Mutating a minibinder against an HK97 gp10 family phage protein

The starting design is a helical minibinder of 71 residues, and modelling cannot say with confidence how it sits on its target, an HK97 gp10 family phage protein from Sphingomonadaceae. Every structure and effect described here is computed, and none has been confirmed by experiment.

The target sequence, which may be a single domain of the protein: MSILKSLKLAAAAPANPATSEHGFRTKLLRYLAEQKALAEAEIAGTAFNATRRVTRTNEAGEKVRVDAPRSVRRGWFTDANGKMFFQLRYGSKPLEFAKGMNAVEVQNLNEVPEIIGSIIEAINAGELDPQLTAAIAERKANFKPKVKKAAA

The starting binder: SEDDPEFFMFLDYLRDYRAYLREYLRYERQGRPREFFAQLTGVQRDAMRDMVRDYDWYAENASPEARRLLQ

Co-folded model of the target and the binder:
């Protein structure tokens, strides 16, 4: 009857740090800091040298970690009417700062660092938490595993 | 690694789309990408177009080690 009765049985689930606002907020702030630095380099006319750590096999056959260059995509663009915008990307989709409003209009590149600074301040004050929560929930609702059958 | 914040945000985002992306790639290898998109809702279709664009960008621009995380 019971080896199991001698055990401390419980219902449990692992923590989900990928959906916590703290973990996602940290990645977003890192992204914005990099976008700000990229804009500052473009304004100054200097190269922007982003890197990442990668593992390579050297000439002796040893695996070593080195810094390798990486491309960083600009978060700003000019539309067909010549107006410039900044979009905050969180994966493949720009964040809606307000309903239907997924961009900040800027006059020129010189405004981009200040606009990014304002977005960083808003995130740290919690002003974008509802939008971030809604965006995560929307993607999960739109792409549940059952659509795997429908795509076949 | 953790020094590429855009890529790791994309990986977090891709997690929810991974099954759809695998099906897209299967249809594309068969020359049938229109059939894949035809079965999606408008919202899903727009999101998958953006996802495929970004997936292709990382596949072309990411290091070999980062590409393994894309599958």
């Amino acid at each position: 009857m019971s080896i199991l009765k001698s055990l401390k049985l419980a219902a449990a689930a692992p923590a989900n740090p990928a959906t916590s606002e703290h973990g996602f907020r940290t990645k977003l702030l890192r992204y914005l800091a990099e976008q700000k630095a990229l804009a500052e380099a473009e304004i100054a006319g200097t190269a922007f040298n982003a890197t990442r750590r990668v593992t390579r096999t050297n000439e002796a056959g040893e695996k070593v970690r080195v810094d390798a260059p990486r491309s960083v995509r600009r978060g700003w663009f000019t539309d067909a009417n010549g107006k410039m915008f900044f979009q905050l990307r969180y994966g493949s989709k720009p964040l809606e700062f307000a309903k239907g409003m997924n961009a900040v209009e800027v006059q020129n590149l010189n405004e981009v660092p200040e606009i990014i600074g304002s977005i960083i301040e808003a995130i740290n004050a919690g002003e974008l938490d509802p939008q971030l929560t809604a965006a995560i929930a929307e993607r999960k609702a739109n792409f549940k595993p059952k659509v795997k059958k429908a795509a076949a | 690694s953790e020094d590429d914040p855009e890529f790791f945000m994309f990986l977090d985002y891709l997690r929810d789309y991974r099954a759809y992306l695998r099906e897209y790639l299967r249809y594309e290898r068969q020359g049938r990408p229109r059939e894949f998109f035809a079965q999606l809702t408008g919202v899903q279709r727009d999101a998958m177009r953006d996802m495929v664009r970004d997936y292709d960008w990382y596949a072309e621009n990411a290091s070999p080690e980062a590409r393994r995380l894309l599958q």

Each mutant is made from the baseline, meaning the best design so far, and is compared with it. All mutations are in the binder.

Q: Is Tyr17→Met expected to increase the binder's affinity for the target?

A: Yes, an increase is expected. The binder now takes a definite pose, with Met17 in helix 1 resting against target Phe143. A flexible, nonpolar side chain may fit this ring better than tyrosine does, though there are no reliable earlier contacts to compare. Met17 enters the baseline.

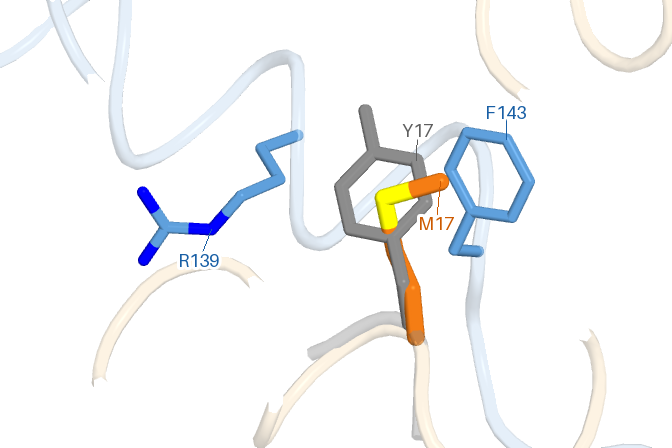
Tyr17→Met beside target Arg139 and Phe143, with the old side chain in gray, the new one in orange and target residues in blue. Dashes in these pictures mark polar contacts in a single prediction; the text counts only contacts that most of the models share.

Q: State whether Gln44→Asn is predicted to be favourable or unfavourable for binding.

A: Strongly unfavourable. Gln44 in helix 3 hydrogen-bonds to the backbone of target Asn142 and lies against target Phe143, whereas the mutant cannot be placed reliably. Asparagine keeps the amide but is one carbon shorter, so reach probably matters. Gln44 stays.

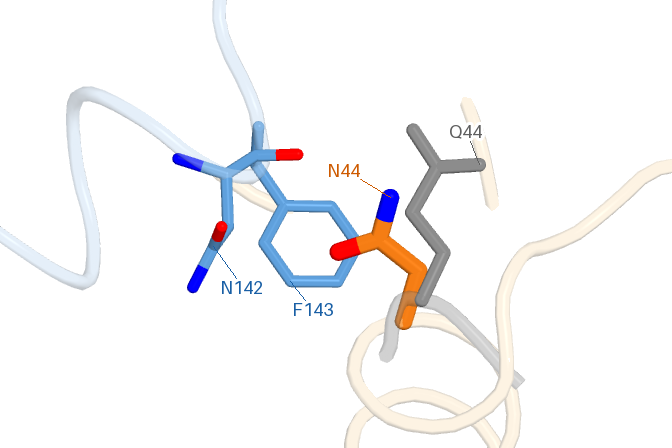
Gln44→Asn overlaid on the baseline pose, with target Asn142 and Phe143.

Q: Could you tell me whether Phe7→Val improves the predicted affinity?

A: No, predicted affinity drops. Phe7 in helix 1 has no persistent contact with the target, yet valine leaves the pose uncertain. The contacts do not explain this loss, and Phe7 is retained.

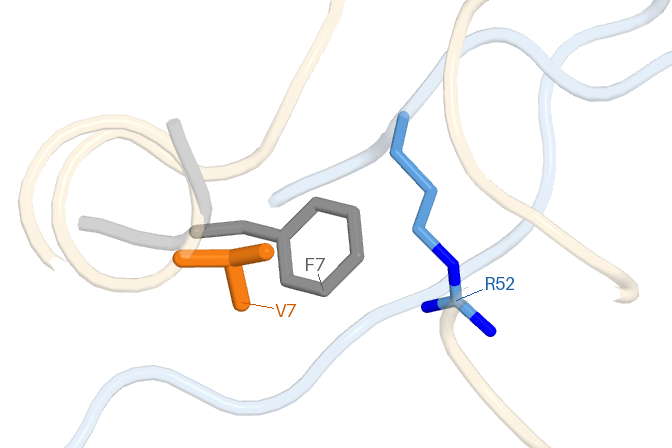
Phe7→Val, shown with target Arg52.

Q: Describe how the Asp4→Leu mutant is modelled to bind compared with the baseline.

A: It is modelled to bind far more weakly. Asp4, in the loop before helix 1, lies against target Arg52 and Arg70 and forms a salt bridge with the latter. With leucine, no clear pose emerges. A branched aliphatic side chain may be a poor partner for these arginines. Asp4 stays.

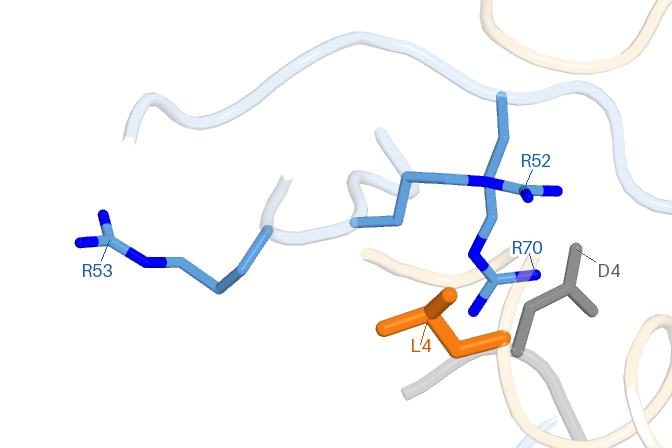
Asp4→Leu overlaid on the baseline pose, with target Arg52, Arg53 and Arg70.

Q: Compared with the baseline, does the Phe7→Trp mutant have improved predicted binding?

A: No, predicted binding is on a par. Neither ring holds a lasting contact with the target. Elsewhere, binder Pro5 and Tyr13 gain contacts with target Glu34 and Tyr90, while binder Tyr20 and Asp54 lose theirs with target Lys146 and Ser92. Since tryptophan is tolerated and valine is not, size or aromatic character may matter here. Phe7 remains.

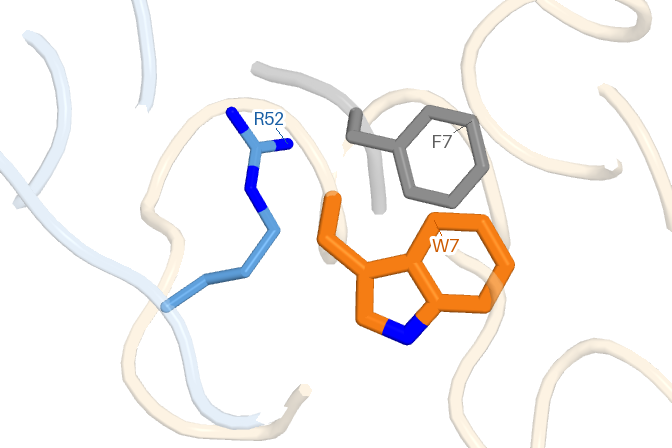
Phe7→Trp, shown with target Arg52.

Q: Is Glu6→Leu expected to raise affinity?

A: No; a decrease is expected. Glu6 in helix 1 rests against target Tyr31 and forms salt bridges with target Arg73 and Arg89. Leucine cannot pair with those charges, which may be why the mutant lacks a dependable pose. The baseline keeps Glu6.

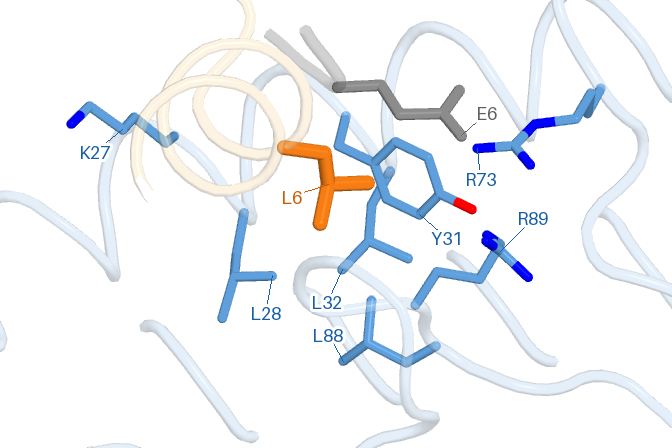
Glu6→Leu overlaid on the baseline pose, with target residues including Tyr31, Arg73 and Arg89.

Q: State whether Ala47→Trp is computed to favour or disfavour binding.

A: It is computed to favour binding. Ala47 in helix 3 reaches only target Phe143. Tryptophan keeps that contact and spreads across target Lys93, Ala135, Glu138 and Arg139, its broad ring probably covering the nonpolar stems of the charged side chains. Binder Asp12 also gains a hydrogen bond to target Tyr90, and binder Val43 meets target Glu138. Trp47 is carried forward.

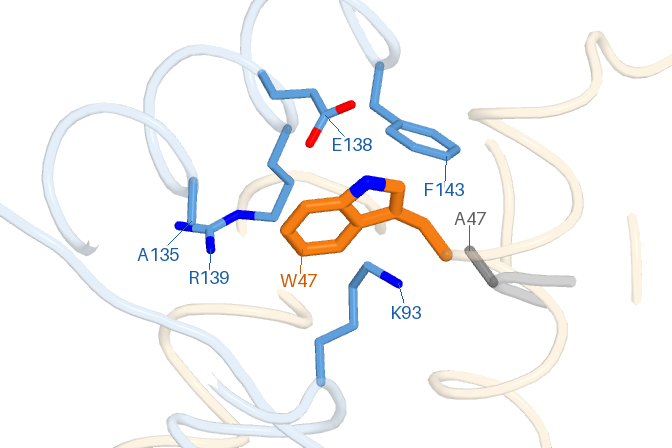
Ala47→Trp among target Lys93, Ala135, Glu138, Arg139 and Phe143.

Q: Does Tyr20→Arg improve the modelled affinity?

A: No, modelled affinity drops sharply. Tyr20 in helix 1 lies against target Phe143 and Lys146, and with arginine the binder's placement becomes doubtful. Losing an aromatic ring and adding positive charge near a lysine could both contribute. Tyr20 stays.

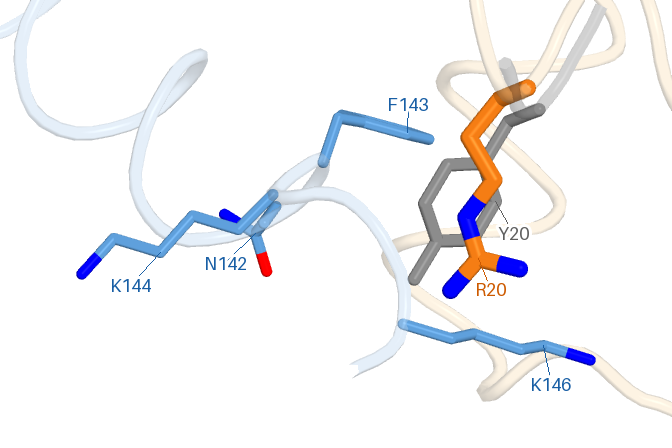
Tyr20→Arg near target Asn142, Phe143, Lys144 and Lys146.

Q: How is the Met48→Gln mutant predicted to bind relative to the baseline?

A: It is predicted to bind much more weakly. Met48 in helix 3 sits against target Phe143, while the mutant has no trustworthy pose. Glutamine is similar in length but polar, which suggests that nonpolar character matters beside this ring. Met48 is kept.

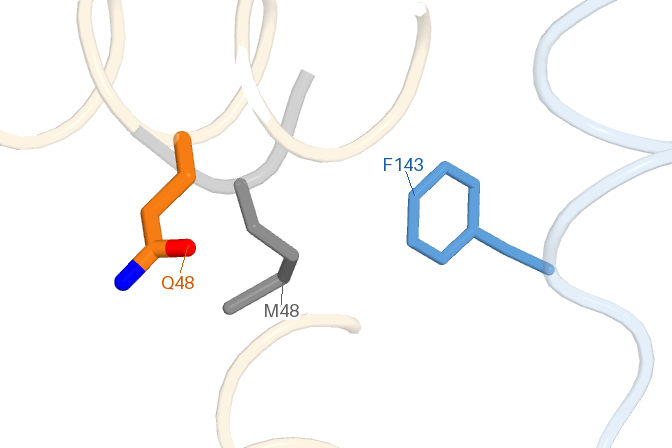
Met48→Gln overlaid on the baseline pose, with target Phe143.

Q: Set against the baseline, has computed binding improved in the Tyr13→Ala mutant?

A: Yes, computed binding has improved greatly. Tyr13 in helix 1 contacts the target loop from Tyr90 to Lys93, as well as target Arg139. Of these, alanine touches only Gly91 and Arg139, so the ring may have been crowding the loop.

Elsewhere, binder Asp3 gains a hydrogen bond to the backbone of target Arg53, and binder Asp4 is no longer close to the like charge of target Glu34. These shifts may also help, although binder Pro5 loses touch with target Glu34 and binder Asp12 gives up its hydrogen bond to target Tyr90. Ala13 joins the baseline.

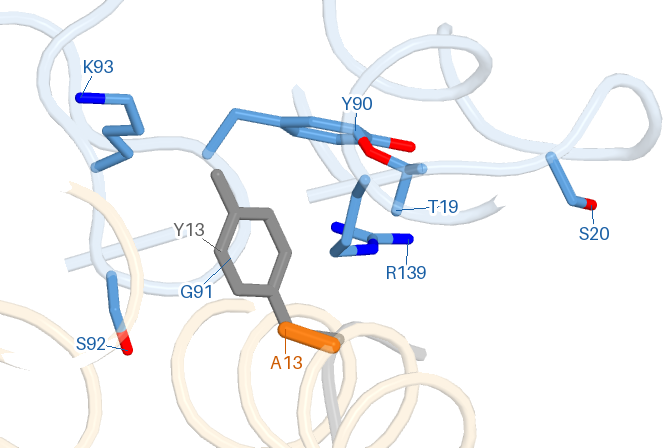
Tyr13→Ala beside target Tyr90, Gly91, Ser92, Lys93 and Arg139.

Q: Are Asp4→Leu and Asp16→Trp together expected to increase affinity?

A: No; a large decrease is expected. In the baseline, Asp4 pairs with target Arg70, and Asp16 in helix 1 forms salt bridges with target Arg139 and Lys140. The double mutant loses both charges and has no well-defined pose. Asp4→Leu was already very damaging in an earlier baseline, so the effect of Asp16→Trp cannot be separated out. Neither mutation is kept.

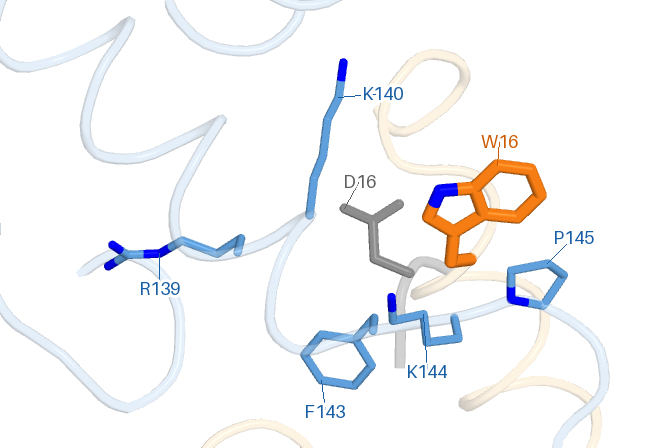
Asp16→Trp near target Arg139, Lys140 and Phe143.

Q: State whether Asp4→Trp is predicted to be favourable or unfavourable for binding.

A: Neither; the prediction looks neutral. The salt bridge to target Arg70 disappears, but tryptophan lies against both that residue and target Arg52, and binder Met9 gains contact with target Phe24. The charge at position 4 therefore seems replaceable: a flat aromatic ring may interact with arginines in a way that leucine cannot. The baseline retains Asp4.

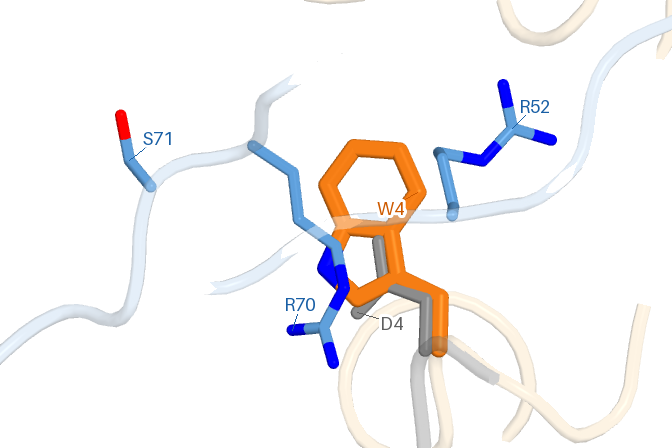
Asp4→Trp with target Arg52, Arg70 and Ser71.

Q: Could you say whether Glu2→Asp improves the computed affinity?

A: No, computed affinity is steady. Glu2, in the binder's opening loop, touches target Arg30 and hydrogen-bonds to it through its own backbone, while aspartate makes no lasting contact. Binder Glu65 gains a salt bridge with target Arg65, and binder Ser63 loses a hydrogen bond to target Arg52. These changes may cancel out or simply matter little. Glu2 stays.

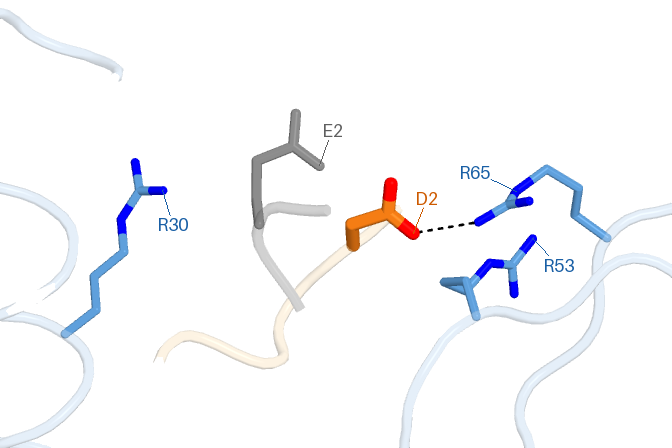
Glu2→Asp with target Arg30, Arg53 and Arg65.

Q: Describe the expected binding of the Asp46→Glu mutant compared with the baseline.

A: It is expected to bind about as well as the baseline. Asp46 in helix 3 only grazes target Lys93, and the longer glutamate forms a salt bridge with it. That pairing may do little more than repay the cost of drawing both charges away from water. The mutation is not adopted.

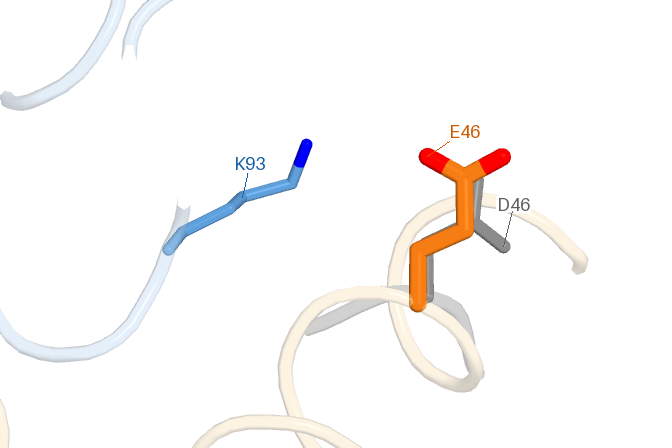
Asp46→Glu beside target Lys93.

Q: Compared with the baseline, does the Glu2→Thr mutant show improved modelled binding?

A: No, modelled binding is much the same. Threonine merely brushes target Arg30, without the backbone hydrogen bond that Glu2 makes. Together with the aspartate result, this suggests that position 2 contributes little. The baseline is unchanged.

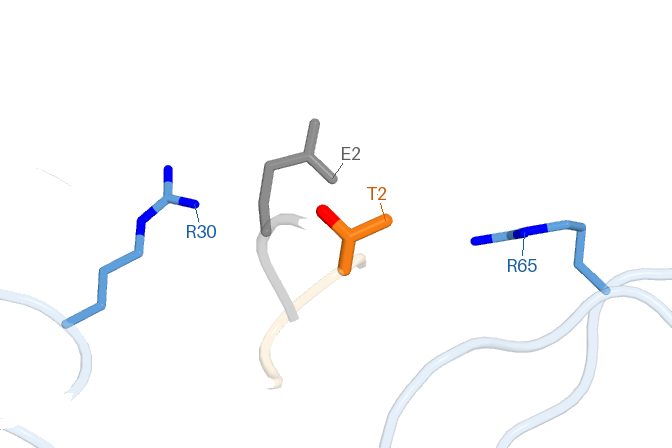
Glu2→Thr with target Arg30 and Arg65.

Q: Are Phe8→Glu and Ala66→Gln together expected to increase affinity?

A: Yes, a gain is expected. Phe8 in helix 1 has no consistent target contact, whereas glutamate lies along target Lys27 and forms a salt bridge with target Arg30. In helix 4, Ala66 skims target Arg52, and glutamine finds no regular partner. The new charge pairing is a plausible cause, but neither mutation is tested alone, so the credit belongs to the pair. Both enter the baseline.

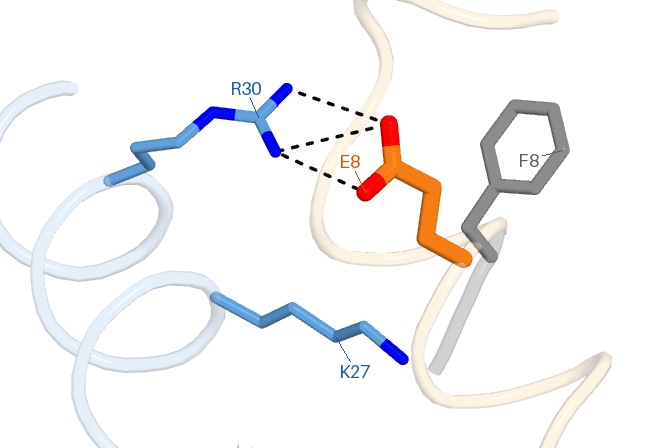
Phe8→Glu beside target Lys27 and Arg30.

Q: State whether Trp47→Glu is modelled as favourable or unfavourable for binding.

A: Unfavourable. Trp47 covers target Lys93, Ala135, Arg139 and Phe143 and hydrogen-bonds to target Glu138. Of these, glutamate keeps only Lys93 and Phe143, while adding a hydrogen bond to target Ser92. Binder Val43 also loses touch with target Glu138 and Asn142, as does binder Asp50 with target Lys93. The new polar bond apparently cannot replace the ring's broad coverage. Trp47 stays.

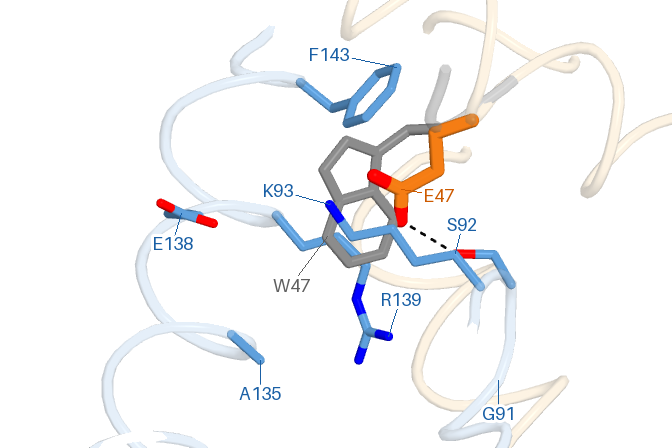
Trp47→Glu among target Ser92, Lys93, Ala135, Glu138, Arg139 and Phe143.

Q: Does Met48→Arg improve the predicted affinity?

A: No, predicted affinity falls steeply. Met48 rests on target Phe143, but arginine keeps no stable contact with the target. Binder Met17 also parts from target Arg139 and binder Trp47 loses its hydrogen bond to target Glu138, though binder Met51 now touches target Ser92. As with glutamine, a polar end group seems ill suited to this spot. Met48 remains.

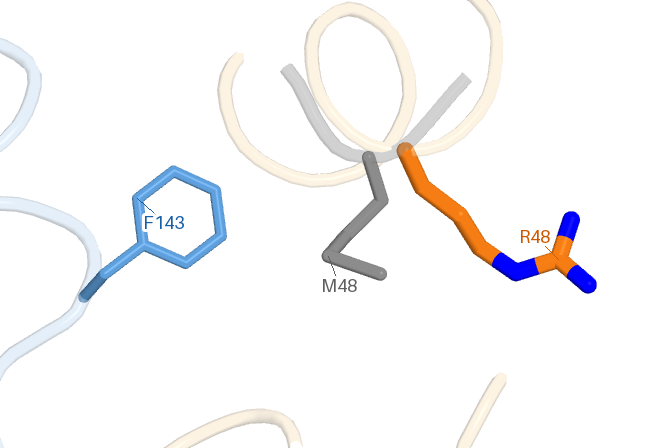
Met48→Arg, shown with target Phe143.

The best design of the series carries Phe8→Glu, Tyr13→Ala, Tyr17→Met, Ala47→Trp and Ala66→Gln. It is predicted to bind far better than the starting design, and its interface is modelled with confidence.

Its sequence: SEDDPEFEMFLDALRDMRAYLREYLRYERQGRPREFFAQLTGVQRDWMRDMVRDYDWYAENASPEQRRLLQ

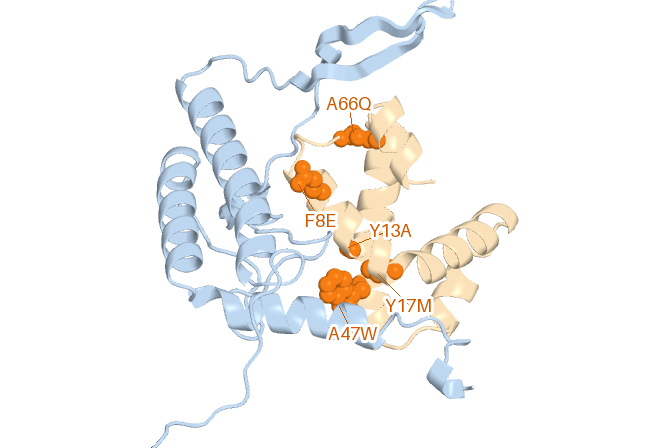
The whole final complex, with the target in pale blue, the binder in pale orange and the side chains that differ from the start as orange spheres.

Against this target, the predictions favour a binder whose helices 1 and 3 surround target Phe143 with nonpolar and aromatic side chains, here Met17, Tyr20, Trp47 and Met48. Beside them, binder Gln44 supplies an amide with enough reach for the backbone of target Asn142. Size has to suit the site: tryptophan outranks alanine at binder position 47, while alanine far outranks tyrosine at position 13, facing the target loop around Gly91.

Around this core the target is rich in positive charge, and the best model meets it with acidic residues. Binder Glu6 and Asp54 pair with target Arg73, binder Glu8 with target Arg30, binder Asp12 with target Lys27, and binder Asp16 with target Arg139 and Lys140. Of these, only Glu6 is tested on its own. Binder position 4 accepts aspartate or tryptophan beside target Arg70, and position 7 appears to prefer an aromatic ring despite having no lasting target contact.

The predictions disfavour polar or charged replacements in the binder's cluster around target Phe143, a shorter amide at position 44, leucine at positions 4 or 6, and valine at position 7. They show little return from varying position 2 or adding a salt bridge at position 46, so a new contact alone is no assurance of better predicted binding.